Researcher: The target is the cell division protein BolA from Gammaproteobacteria.

Target sequence: MQANELQQVLESKLTDCQVIVNGDDGRHFEVIAIGEVFATLSPVKKQQHVYSGLNELISSGAVHAVQIRTYTPEQWKDAEKLRVG

Starting minibinder: QSLVEIFAEMLEKQGGKKSMEDMAKIFIKMAKEMGETDINEAVNQLFSLLEEYADDEDNSITFEF

Co-folded model of the target and the binder:
């Protein structure tokens, strides 16, 4: 499965988040989810929220390994600065 | 003895905090070793354990099957 395909699937399922997917080997993905929803969720609930978009893909074997990172838009603003600089 | 009970006992014996990422890595490895075939159920159990035992504020977990 391609990273851009996974990103499109997750964006359709997680309509409350901006989603960025990295993964150049088609098997190990980094999923970055950005949304205000994460400001009100516990650390575990943040992960659970994003994982809900992956359930079928993981059980089918389309996704083998995924790292899920979550940010509020404010947190992403700070993180984005480090990535740009 | 169930996977959840074994994992919970391990965490209680350590007496300290564990990151969510470390707990997830160890739990998934144990599930595979014990022959757990329902990945979605295993992950649901993991999230319940993380709420009980994890006490850091990591924003990242790696799931590898």
């Amino acid at each position: 499965m391609q990273a851009n395909e996974l990103q499109q699937v997750l964006e359709s399922k997680l309509t409350d988040c901006q989603v960025i997917v990295n993964g150049d080997d088609g098997r190990h993905f980094e999923v970055i989810a950005i949304g205000e929803v994460f400001a009100t969720l516990s650390p575990v609930k943040k992960q659970q929220h994003v994982y809900s978009g992956l359930n079928e893909l993981i059980s089918s074997g389309a996704v083998h390994a995924v790292q899920i990172r979550t940010y509020t838009p404010e947190q992403w603003k700070d993180a984005e600065k480090l990535r740009v600089g | 003895q169930s996977l959840v009970e074994i994992f919970a006992e391990m965490l209680e014996k350590q007496g300290g905090k564990k990151s969510m990422e470390d707990m997830a890595k160890i739990f998934i490895k144990m599930a595979k070793e014990m022959g757990e075939t329902d990945i979605n159920e295993a992950v649901n159990q993991l999230f319940s354990l993380l709420e009980e035992y994890a006490d850091d504020e990591d924003n990242s977990i790696t799931f590898e099957f």

Modeller: None of these binders has been made or tested, so all structures and binding effects are predictions.

Researcher: The first trial is F47L+L50W, both in the binder's third helix. How does it fare?

Modeller: It is a predicted loss. Binder F47 lies against target V44, Q47, Q48 and Y51, whereas the smaller leucine reaches only Q48. W50 adds target P43 to its V44 contact, but binder M20 loses both, so the tryptophan may just displace a useful neighbour. The starting design remains the template for further changes.

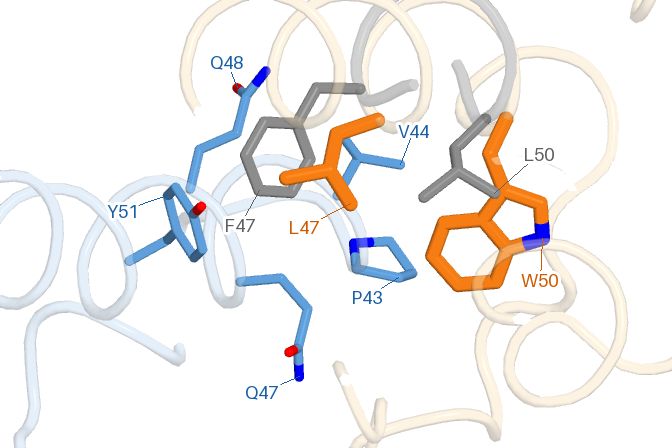
F47L+L50W near target P43, V44, Q47, Q48 and Y51, with old side chains gray, new ones orange and target residues blue. Here and below, any dashes link polar atoms that lie close in one sampled model; the description keeps to bonds found in a majority of the models.

Researcher: What about N40W+N59W, in the third helix and the loop before the binder's strand?

Modeller: That design is far less likely to bind, by the model. In the template, N40 only grazes target Y51, N55 and S59, while N59 hydrogen-bonds to target Q47 and T70. The variant has no reliable placement. The large rings may not fit, but their effects cannot be separated.

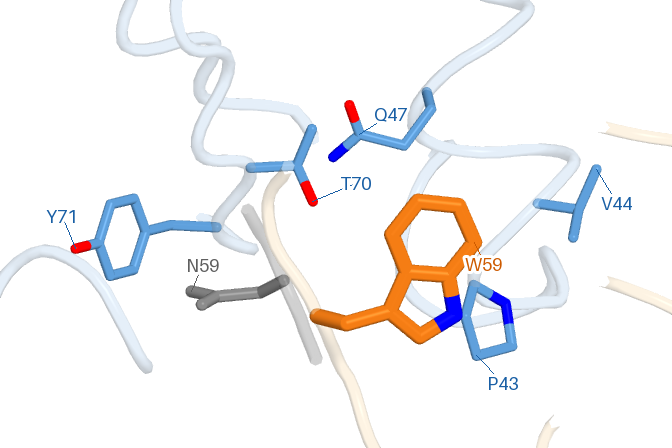
N59W beside target P43, V44, Q47, T70 and Y71.

Researcher: And L50M+E51L, in the third helix?

Modeller: A predicted gain, and this becomes the template. M50 keeps the contact with target V44. Binder position 51 gives up a hydrogen bond to target S42 and a salt bridge to K45, and its leucine rests against V44 and K45. A nonpolar group plausibly suits the valine and the lysine's hydrocarbon stem. Elsewhere, binder D58 gains a salt bridge to target K46, while N59 loses its backbone pairing with target T70. Neither change alone can take the credit.

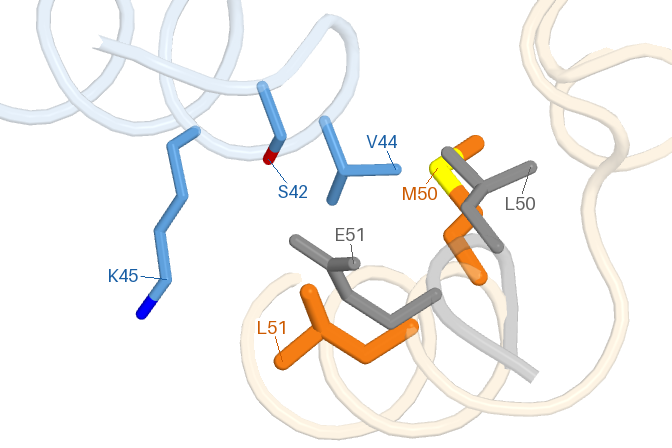
L50M+E51L with target S42, V44 and K45.

Researcher: What does L51E+D56E do, restoring the glutamate and lengthening a loop residue?

Modeller: It is inferior by the score. E51 recovers its salt bridge to target K45, and E56 settles against target P43, which D56 only brushed. However, binder D58 leaves target K46 and M20 leaves target Q47. This hints that leucine serves position 51 better, though D56E may contribute.

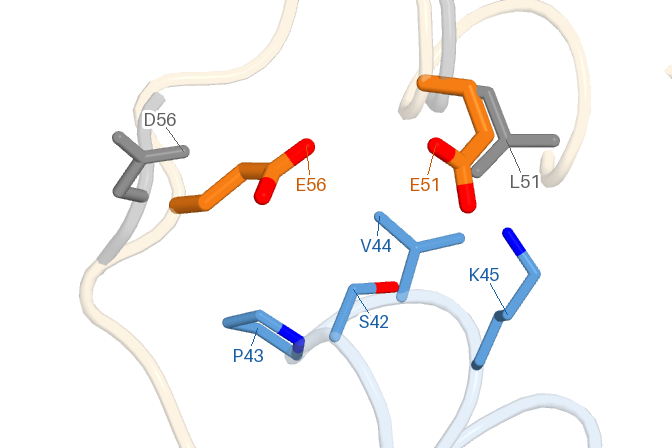
L51E+D56E with target S42, P43, V44 and K45.

Researcher: How about A54R+E57Q, in that same loop?

Modeller: The predicted loss is large. Before and after, these positions hardly reach target V44 and P43, so their own contacts explain little. The binder's D58 salt bridge to target K46 disappears. Perhaps a less negative loop is a poorer partner for the target's nearby lysines.

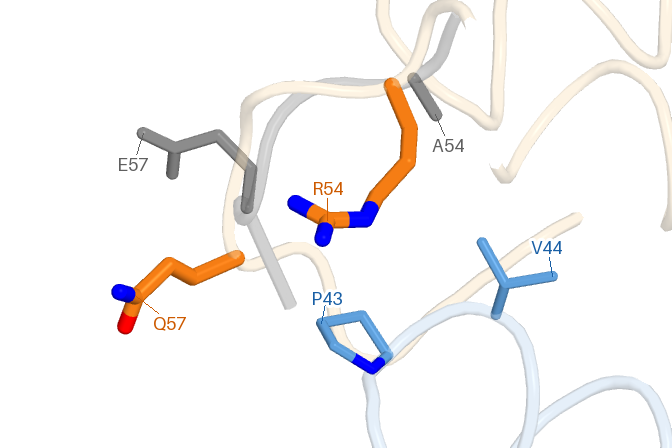
A54R+E57Q near target P43 and V44.

Researcher: What comes of N40Q+L51E, both in the third helix?

Modeller: Binding is less likely, by the model. Q40 keeps the template's hydrogen bond to target N55 and adds one to S59, while E51 again engages target S42 and K45. Binder D58 and M20 lose target K46 and Q47, respectively. Both returns to glutamate fare worse despite added polar contacts, although neither is isolated.

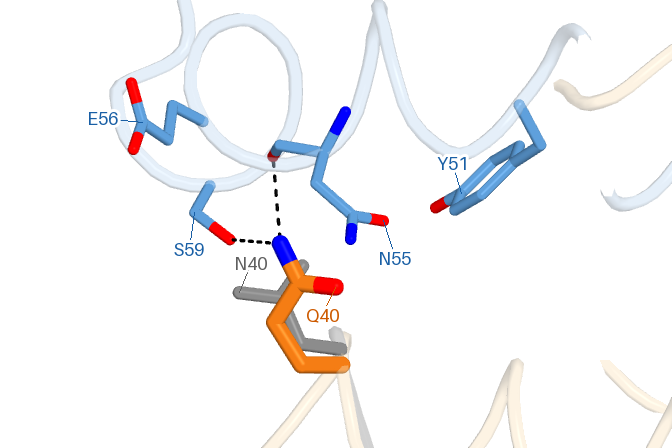
N40Q among target Y51, N55, E56 and S59.

Researcher: And I39R+F65I, in the third helix and at the binder's C-terminus?

Modeller: Far inferior by the score. In the template, I39 skims target Y51 and I58, while F65 leans on I58 and pairs with the backbone of target H64. No dependable complex emerges for the variant. A charge beside that hydrophobic patch could be costly, as could losing the ring.

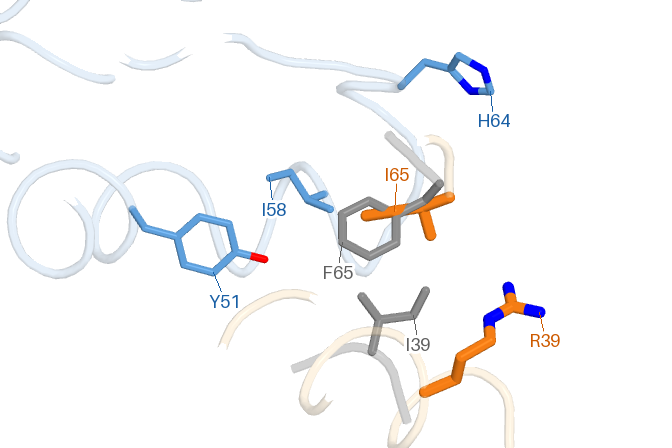
I39R+F65I with target Y51, I58 and H64.

Researcher: What happens with A54L+I61H, in the loop and the strand?

Modeller: This brings a large predicted loss. Binder A54 is peripheral, but I61 sits against target Q47 and pairs with the backbone of target I68, helping join the binder's strand to the target's sheet. The variant's position is uncertain. A polar ring may fit that junction poorly, though A54L could also hurt.

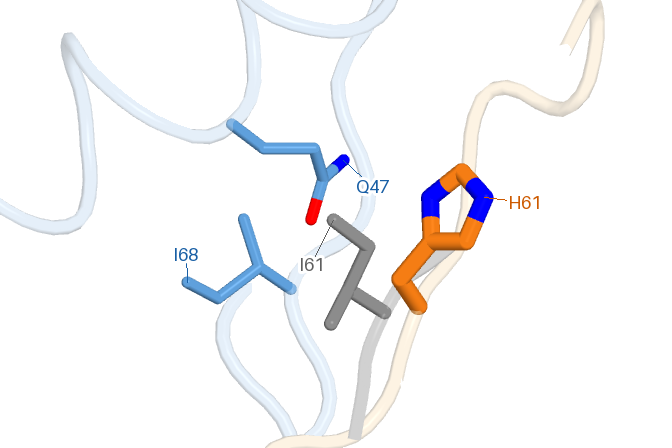
I61H beside target Q47 and I68.

Researcher: How does N40S+F65I compare with the template?

Modeller: It is inferior by the score. Where N40 bonds only to target N55, S40 bonds to Y51 and N55 and touches I58 and S59. I65 retains the contact with target I58 and the pairing with H64. These contacts do not explain the loss. Since a complex still forms with F65I here, I39R may account for the earlier uncertain placement.

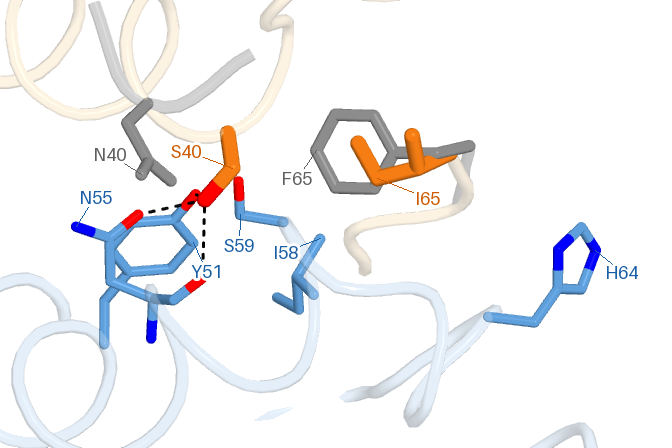
N40S+F65I with target Y51, N55, I58, S59 and H64.

Researcher: What about larger helix residues, N40R+L51F?

Modeller: By the model, binding becomes much less likely. R40 trades the bond to target N55 for contacts with Y51, I58 and S59. F51 covers target V44 and K45 as leucine does, while binder I61 loses its backbone bond to target Q47. The extra bulk may shift the binder unfavorably.

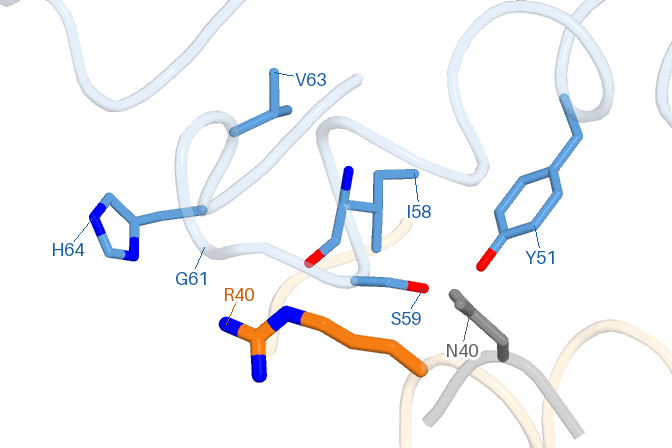
N40R near target Y51, I58 and S59, with the old binder laid onto the new pose.

Researcher: And A54L+E64Q, in the loop and the strand?

Modeller: A large loss is predicted. L54 makes no lasting target contact, and Q64 rests on target A65 just as E64 does. Binder D58 loses target K46. Every replacement of A54 so far accompanies a large loss, so the loop may need a small residue there, but each has a companion change.

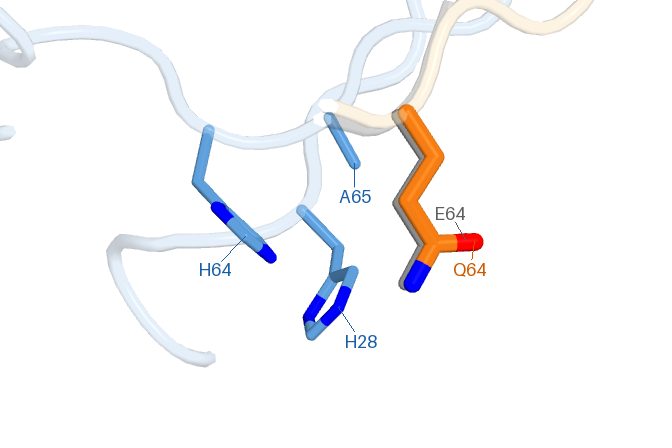
E64Q with target H28, H64 and A65.

Researcher: What does M20L+L51I do, in the second and third helices?

Modeller: The result is far inferior by the score. L20 keeps target P43 and V44 but lacks methionine's reach to Q47. I51 keeps target V44 but loses K45, and binder D58's salt bridge goes too. Both replacements are hydrophobic, which suggests that shape matters at this patch.

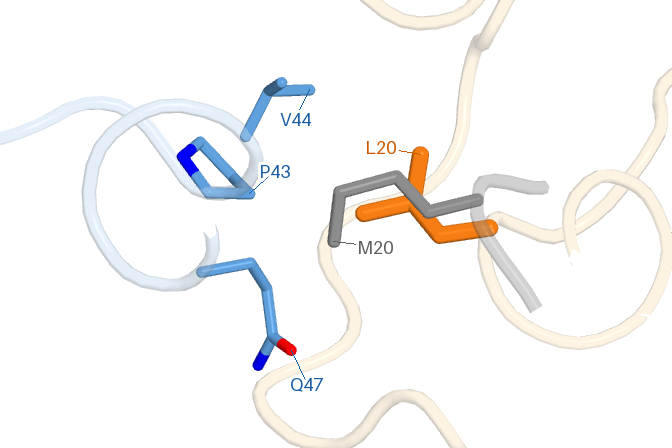
M20L beside target P43, V44 and Q47.

Researcher: How about F47L+T62W, in the third helix and the strand?

Modeller: It is much less likely to bind, by the model. The template's F47 spans target Q47, Q48 and Y51, while T62 scarcely meets target V66 and Q67. The variant cannot be placed with confidence. F47L still allows a complex in the first trial, so the bulky W62 may add to the damage.

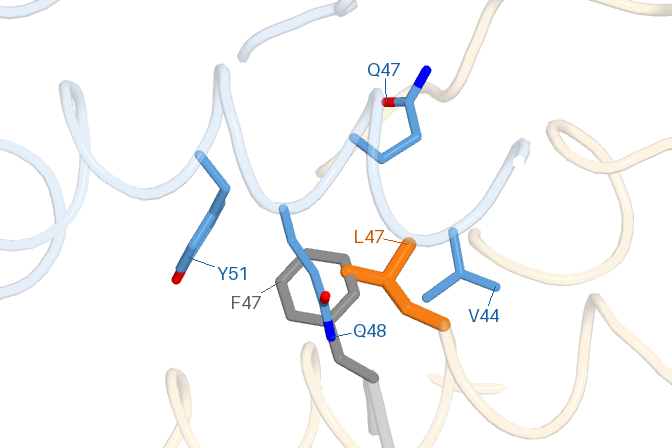
F47L with target V44, Q47, Q48 and Y51.

Researcher: And F47L+F63V, again in helix and strand?

Modeller: That is a large predicted loss, with no trustworthy arrangement of the complex. Binder F63 normally nestles against target Y51, V66 and I68 and pairs with V66's backbone. Both phenylalanines touch target Y51, so shrinking them together probably hollows out the interface's core.

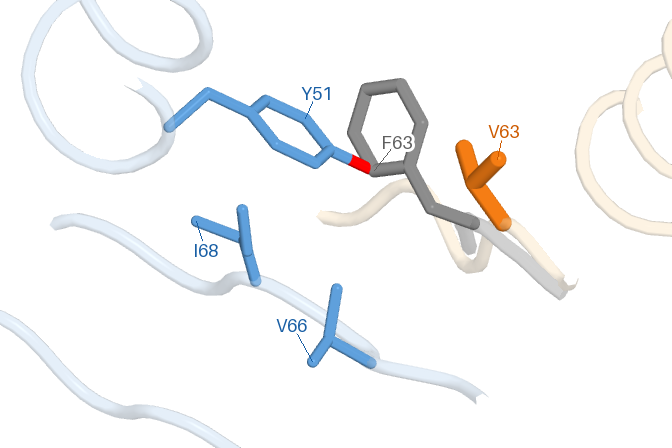
F63V beside target Y51, V66 and I68.

Researcher: What comes of I61V+E64H, both in the strand?

Modeller: It is superior by the score and becomes the template. V61 keeps the packing against target Q47 and the pairing with I68, though not the hydrogen bond to Q47. Binder H64 rests on target A65, as the glutamate did. Binder N59 regains its pairing with target T70, and F65 now reaches target Y51, so the strand may seat better through either change. M20 loses target Q47 and D58 loses target K46, so those contacts appear dispensable.

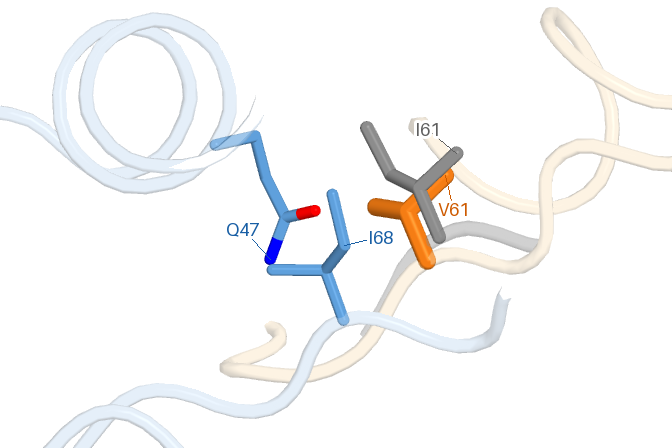
I61V with target Q47 and I68.

Researcher: What about E57Y+N59M, in the loop before the strand?

Modeller: The model makes binding far less likely. Y57, like E57, only brushes target P43. M59 abandons the hydrogen bonds to target T70 and lies against V44 and Q47. Meanwhile, binder M20 loses target P43 and V44, and V61 loses target Q47. The methionine may unfasten the strand's start and crowd its neighbours.

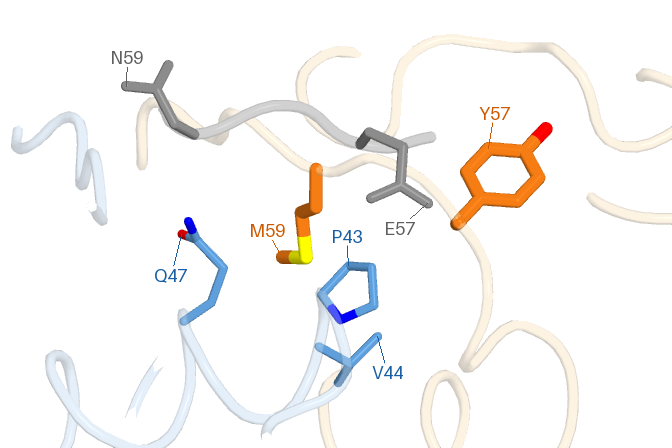
E57Y+N59M near target P43, V44 and Q47, with the old binder laid onto the new pose.

Researcher: And F47V+F65L, in the third helix and at the C-terminus?

Modeller: By the score, it is far inferior, and its placement is unresolved. In the template, F47 covers target Q47, Q48 and Y51, and F65 covers target Y51 and I58. Smaller aliphatic side chains probably cannot fill the space of these two rings.

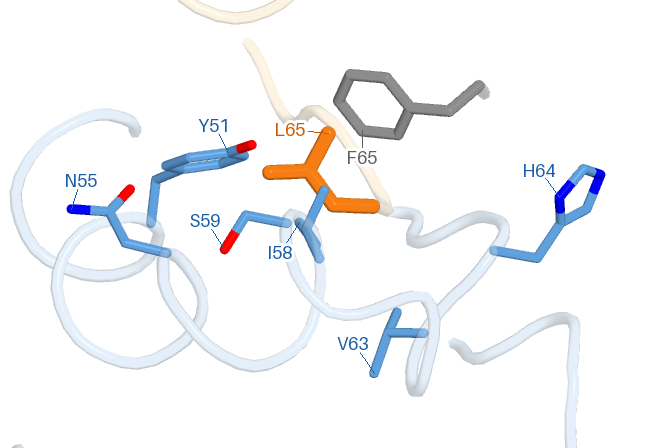
F65L near target Y51, I58 and H64, with the variant laid onto the earlier design's pose.

Researcher: Which design is best overall?

Modeller: The one carrying L50M+E51L+I61V+E64H. It is far superior to the start by the score, and its interface is predicted with confidence.

Final sequence: QSLVEIFAEMLEKQGGKKSMEDMAKIFIKMAKEMGETDINEAVNQLFSLMLEYADDEDNSVTFHF

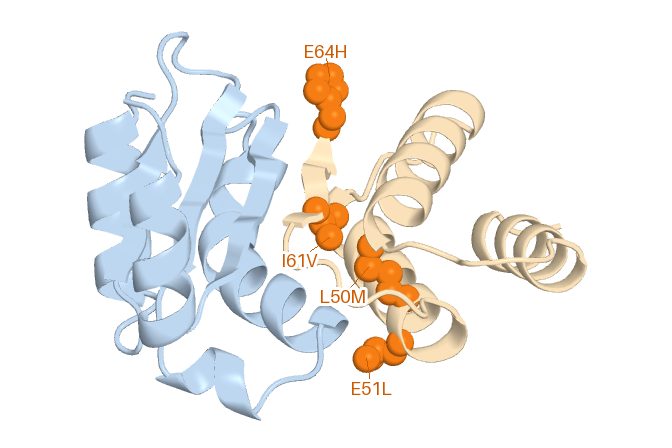
The final complex, with the target pale blue, the binder pale orange and side chains that differ from the start as orange spheres.

Researcher: What does this target want from a binder?

Modeller: The predictions favor a strand that extends the target's sheet, with binder positions 59, 61, 63 and 65 pairing with the backbones of target T70, I68, V66 and H64. Asparagine suits 59, S60 hydrogen-bonds to target Q67, and valine at 61 is favored together with histidine at 64.

They also favor two hydrophobic patches. Binder F47, F63 and F65, with V43, gather around target Y51. Binder M20, M50 and L51 cover the target's P43, V44 and K45, where leucine at 51 appears preferable to a salt-bridging glutamate.

Because all changes come in pairs, the cautions are inferences. The predictions disfavor shrinking the phenylalanines, enlarging A54, putting arginine at 39, or adding bulky side chains at 59, 61 or 62. No design that replaces N40 improves, even with added hydrogen bonds, so close nonpolar fit and backbone pairing seem to matter more than extra polar contacts.